Nanobody design against a DUF433 domain-containing protein

The target is a DUF433 domain-containing protein from Uabimicrobium amorphum: MLATEYPHLTTKNGAIIIENTRFKVIDIVECYLAYGWSPDEIHRQYPFLTKSQICSAMAYYHDNEQKIHEQILADTEEIERRRKNSKQITRTELLARMKK

The starting nanobody, numbered sequentially along the chain, is: QVQLVESGGGSVQAGGSLRLSCAASGSTFSLNGMGWFRQAPGKEREGVAALNLLTGSTYYADSVKGRFTVSLDNAKNTVYLQMNSLKPEDTALYYCAAFRRVFPGIIDFGDADYWGQGTQVTVSA

All structures and binding outcomes here are computed predictions, and none comes from an assay.

Variant 1. The predicted effect of T55A, F103R and P104I on binding is strongly detrimental. In the starting binder, CDR2 Thr55 rests on target Tyr46 and Phe48. In CDR3, Phe103 covers target Glu30, Cys31, Ala34 and Tyr35, while Pro104 meets target Cys31, Trp37, Gln45 and Tyr46. The variant cannot be placed reliably. Disturbing this aromatic-rich surface at three points is a plausible cause, though no single substitution can be blamed.

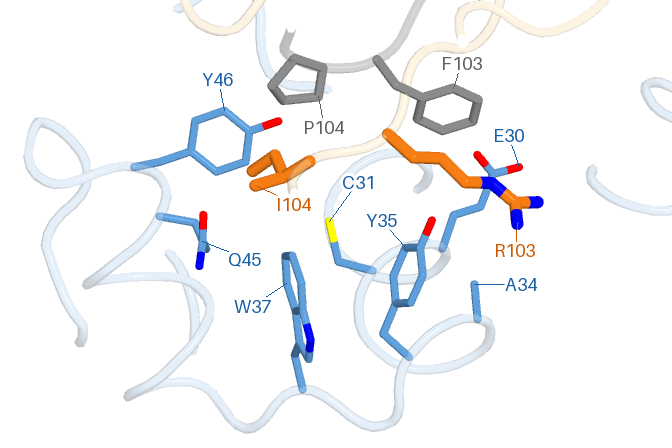
F103R and P104I near target Cys31, Tyr35, Trp37 and Tyr46, with old side chains gray, new ones orange and target residues blue. Each close-up shows one of several predicted models, with close polar atoms joined by dashes; the description keeps to bonds found in a majority of the models.

Variant 2. The R100L variant looks like a better binder than the parent in the prediction. CDR3 Arg100 forms a salt bridge with target Asp75 and leans on Ile79 of the same helix. Leucine gives up the bridge but keeps the Ile79 contact, and binder Tyr114 gains a hydrogen bond to target Arg82. Nonpolar packing seems to matter more here than the charge pair. This variant becomes the parent.

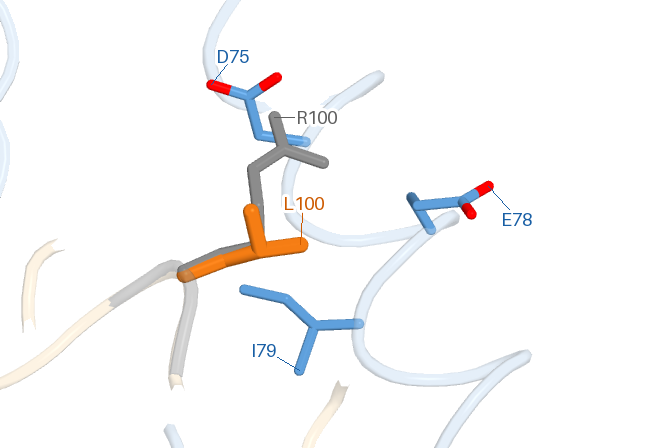
R100L beside target Asp75, Glu78 and Ile79.

Variant 3. Under T55D, G110S and D111N, predicted affinity goes up. Binder Asp55 touches target Tyr46 and Phe48 as threonine did, and nearby binder Asn52 gains a hydrogen bond to that tyrosine. In CDR3, position 110 has no persistent contact before or after, and Asn111 stays against target Arg83 but loses the aspartate's hydrogen bond to the target Lys84 backbone. The new CDR2 bond may explain the gain, but credit cannot be divided. All three are carried forward.

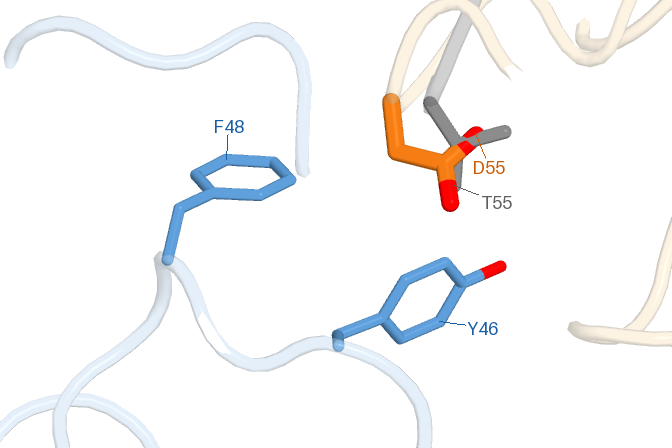
T55D beside target Tyr46 and Phe48.

Variant 4. The computed effect of L54M, R101L and N111E is very unfavorable, and no dependable complex emerges. In the parent, CDR2 Leu54 nestles against target Arg22, Phe23 and Asp27, and binder Asn111 against target Arg83. CDR3 Arg101 pairs with target Glu30, hydrogen-bonds to Thr76 and touches Ile79. Leucine can supply neither polar interaction, which makes R101L the leading suspect, although it is not tested alone.

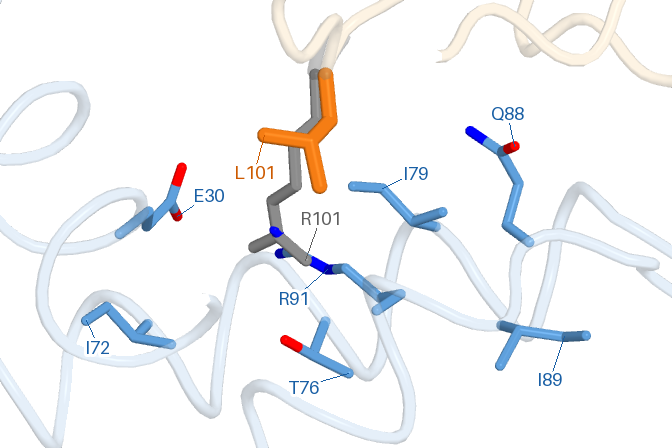
R101L among target residues including Glu30, Thr76 and Ile79.

Variant 5. With L31I, F99Y and I106K, the modelled binder looks better than the parent. CDR1 position 31 keeps its backbone hydrogen bond to target Arg22. In CDR3, position 99 still only grazes target Arg83, and Lys106 lies against target Tyr35 as isoleucine did. These unchanged contacts do not explain the improvement. All three enter the parent.

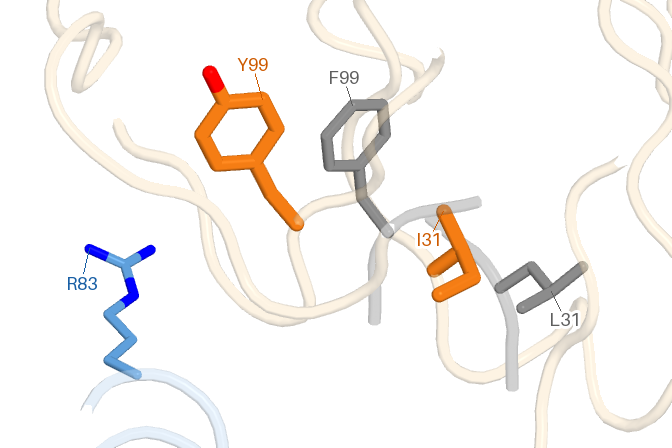
L31I and F99Y, shown with target Arg83.

Variant 6. Under L54Q, P104G and D108E, predicted affinity falls sharply, leaving the binding mode uncertain. Glutamine brings a polar group to where binder Leu54 meets target Phe23. Glycine removes the proline ring that sits on target Trp37, Gln45 and Tyr46, and probably loosens CDR3. Glutamate lengthens binder Asp108, which in this parent pairs with target Arg83. Any of these could contribute.

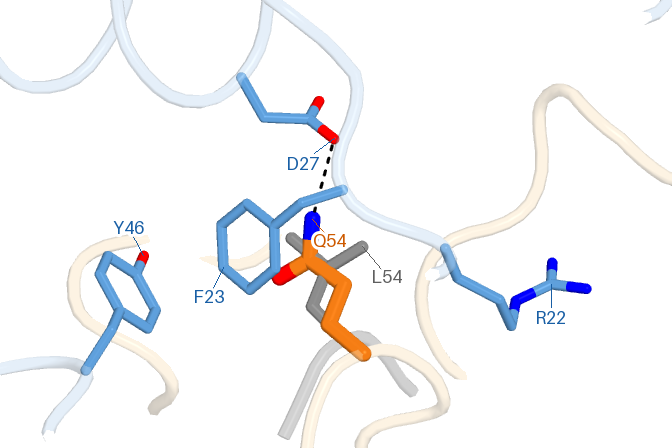
L54Q beside target Arg22, Phe23, Asp27 and Tyr46.

Variant 7. The effect of F103H, N111D and D113G is predicted to be severely detrimental. Binder His103 hydrogen-bonds to target Tyr35 but gives up the phenylalanine's contacts with Glu30, Cys31 and Ala34. Binder Asp111 lacks the asparagine's contact with target Arg83, and CDR3 Gly113 forfeits the aspartate's salt bridge to that arginine and its contact with Ile79. One new hydrogen bond apparently cannot offset these losses.

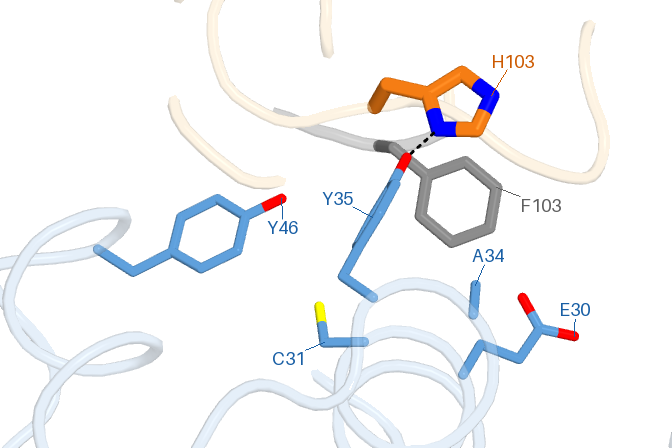
F103H beside target Glu30, Cys31, Ala34, Tyr35 and Tyr46.

Variant 8. The N32Y variant looks like a much worse binder than the parent in the model. CDR1 Asn32 hydrogen-bonds to both target Lys24 and Asp27. Tyrosine reaches only Asp27, and the nanobody shifts, losing the contacts of binder Phe29 with target Lys12 and binder Leu54 with target Asp27. The ring is probably too bulky for this polar site.

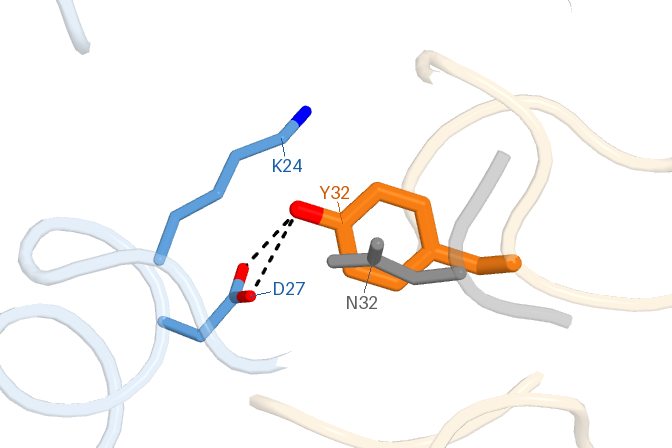
N32Y beside target Lys24 and Asp27.

Variant 9. Under D55W, computed affinity goes down. In this parent, binder Asp55 touches only target Tyr46, whereas tryptophan also reaches Phe48. However, two hydrogen bonds disappear: binder Asn52 to target Tyr46, and binder Asn32 to target Lys24. The large side chain seems to buy its extra packing by unsettling polar contacts.

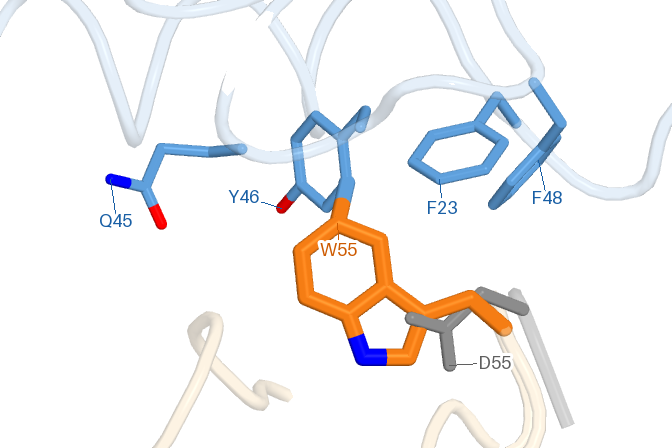
D55W beside target Phe23, Gln45, Tyr46 and Phe48.

Variant 10. The predicted effect of N32P, P104R and A112L is highly unfavorable, with no trustworthy placement on the target. Proline cannot make the side-chain hydrogen bonds of binder Asn32, and arginine puts a long, charged chain where compact Pro104 fits against target Trp37 and Tyr46. Both are likelier causes than the change at CDR3 Ala112, which only brushes target Arg83.

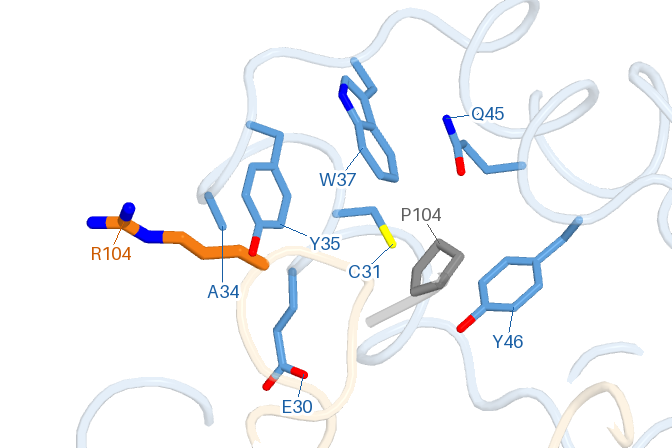
P104R near target Trp37, Gln45 and Tyr46, with the variant laid onto the parent's pose.

Variant 11. The L100R variant is predicted to bind worse than the parent. Binder Arg100 restores the salt bridge to target Asp75 and touches Glu78 and Ile79, but its positive charge lies close to target Arg82. Repulsion, together with the cost of taking a charge out of water, may outweigh the bridge. The reversal agrees with variant 2 in favoring leucine.

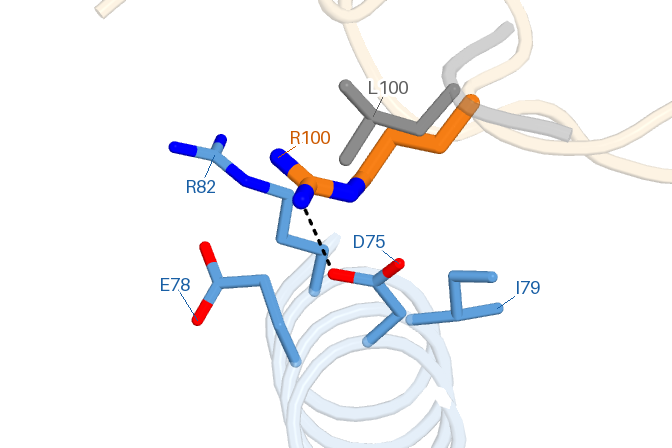
L100R beside target Asp75, Glu78, Ile79 and Arg82.

Variant 12. Under I31F, R101Y and N111D, expected affinity drops steeply, and the model settles on no reliable complex. Tyrosine cannot reproduce the salt bridge from binder Arg101 to target Glu30, and is unlikely to match its hydrogen bonds to Thr76 and the Ile72 backbone. This echoes variant 4, although added bulk at binder position 31 or charge at 111 may share the blame.

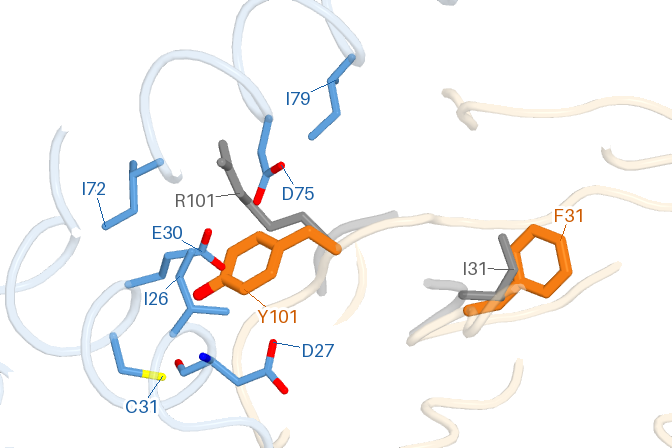
R101Y and I31F with target Asp27, Glu30, Ile72 and Ile79, the variant laid onto the parent's pose.

Variant 13. The modelled effect of I31E, D55L and Y99E is strongly detrimental, again without a credible pose. In the parent, binder Ile31 bonds to target Arg22 through its backbone, Asp55 rests on target Tyr46, and Tyr99 hardly reaches the target. These contacts do not single out a cause. The two glutamates might disturb the shape of the binder's own loops.

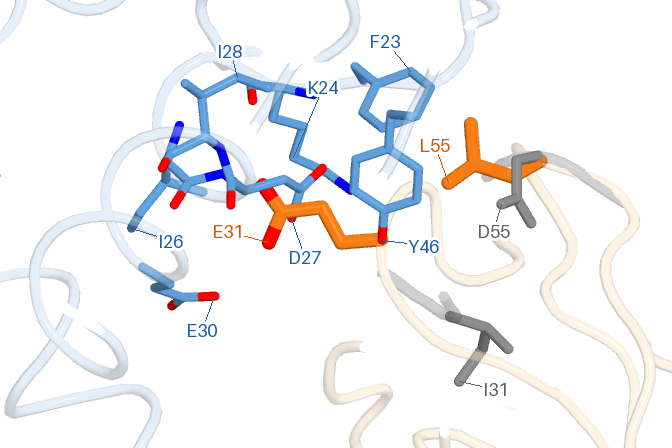
I31E and D55L with target Phe23, Asp27, Glu30 and Tyr46, the variant laid onto the parent's pose.

Variant 14. The N32D variant looks like a far worse binder than the parent in the prediction. Binder Asp32 forms a salt bridge with target Lys24 but sits near the like charge of Asp27, and binder Phe29 loses its packing on that lysine. Asparagine's neutral amide can both accept and donate hydrogen bonds, so it probably suits these oppositely charged target residues as a carboxylate cannot.

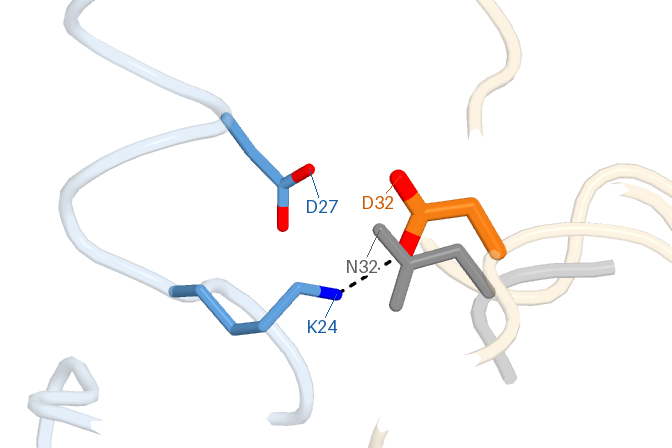
N32D beside target Lys24 and Asp27.

Variant 15. Under L100I, N111D and D113R, predicted affinity goes down sharply. The nanobody moves: its residue 100 trades target Ile79 for Asp75, and its residue 111 trades Arg83 for Ile79. Binder Arg113 touches target Glu78 but approaches Arg82, and the salt bridges from binder positions 108 and 113 to target Arg83 both vanish. Reversing a charge against this arginine pair is a likely contributor.

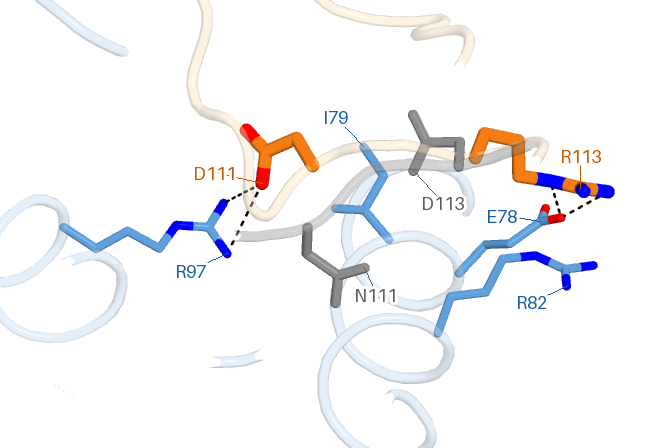
D113R and N111D with target Glu78, Ile79, Arg82 and Arg97, the parent laid onto the new pose.

Variant 16. The computed effect of D55F, F103R and K106M is very unfavorable. Binder Arg103 pairs with target Glu30 and keeps Tyr35, but leaves Cys31 and Ala34. Binder Phe55 touches target Tyr46 and Pro47, while Met106 only skims target Tyr35, where lysine packed. As in variant 9, the bond from binder Asn52 to target Tyr46 is lost. The new salt bridge seems a poor exchange for this packing and hydrogen bonding.

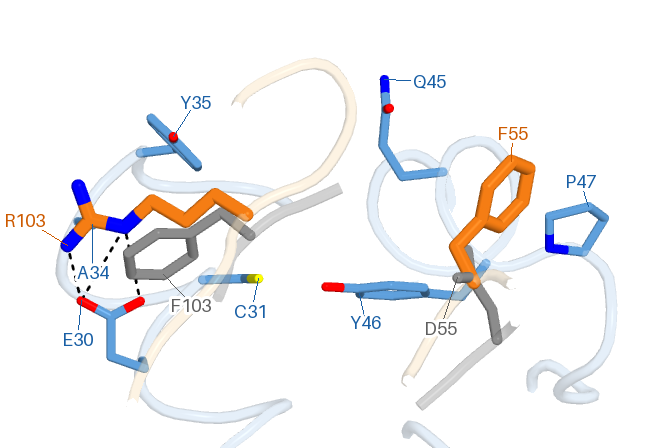
F103R and D55F near target Glu30, Cys31, Tyr35, Tyr46 and Pro47.

The best design is variant 5, which carries L31I, T55D, F99Y, R100L, I106K, G110S and D111N. It has a confidently modelled interface and is predicted to bind far better than the starting nanobody.

Its sequence is: QVQLVESGGGSVQAGGSLRLSCAASGSTFSINGMGWFRQAPGKEREGVAALNLLDGSTYYADSVKGRFTVSLDNAKNTVYLQMNSLKPEDTALYYCAAYLRVFPGKIDFSNADYWGQGTQVTVSA

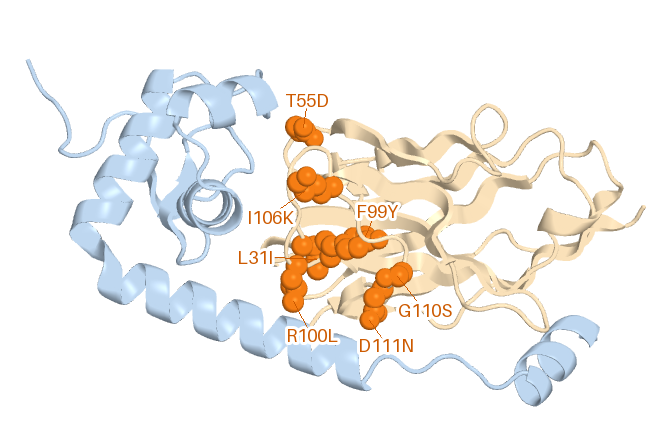
The final complex, with the target pale blue, the binder pale orange and side chains that differ from the start as orange spheres.

The predictions most clearly favor three binder residues, each supported by single substitutions: neutral Asn32 between target Lys24 and Asp27, nonpolar Leu100 on target Ile79, and aspartate rather than bulky tryptophan at position 55, beside the bond from binder Asn52 to target Tyr46.

Combined substitutions suggest, less firmly, keeping binder Arg101 for target Glu30, Phe103 and Pro104 for the surface around target Tyr35, Trp37 and Tyr46, Leu54 for target Phe23, and Asp108 and Asp113 for target Arg83. The model also places binder Phe29 against target Lys12 and Lys24, and framework Pro41 and Leu93 against target Leu94, but these positions are untested.

The predictions disfavor bulk or negative charge at binder position 32, polar replacements for Phe103, and positive charge near target Arg82. They favor compact packing and neutral hydrogen bonds over a salt bridge that brings a like charge alongside.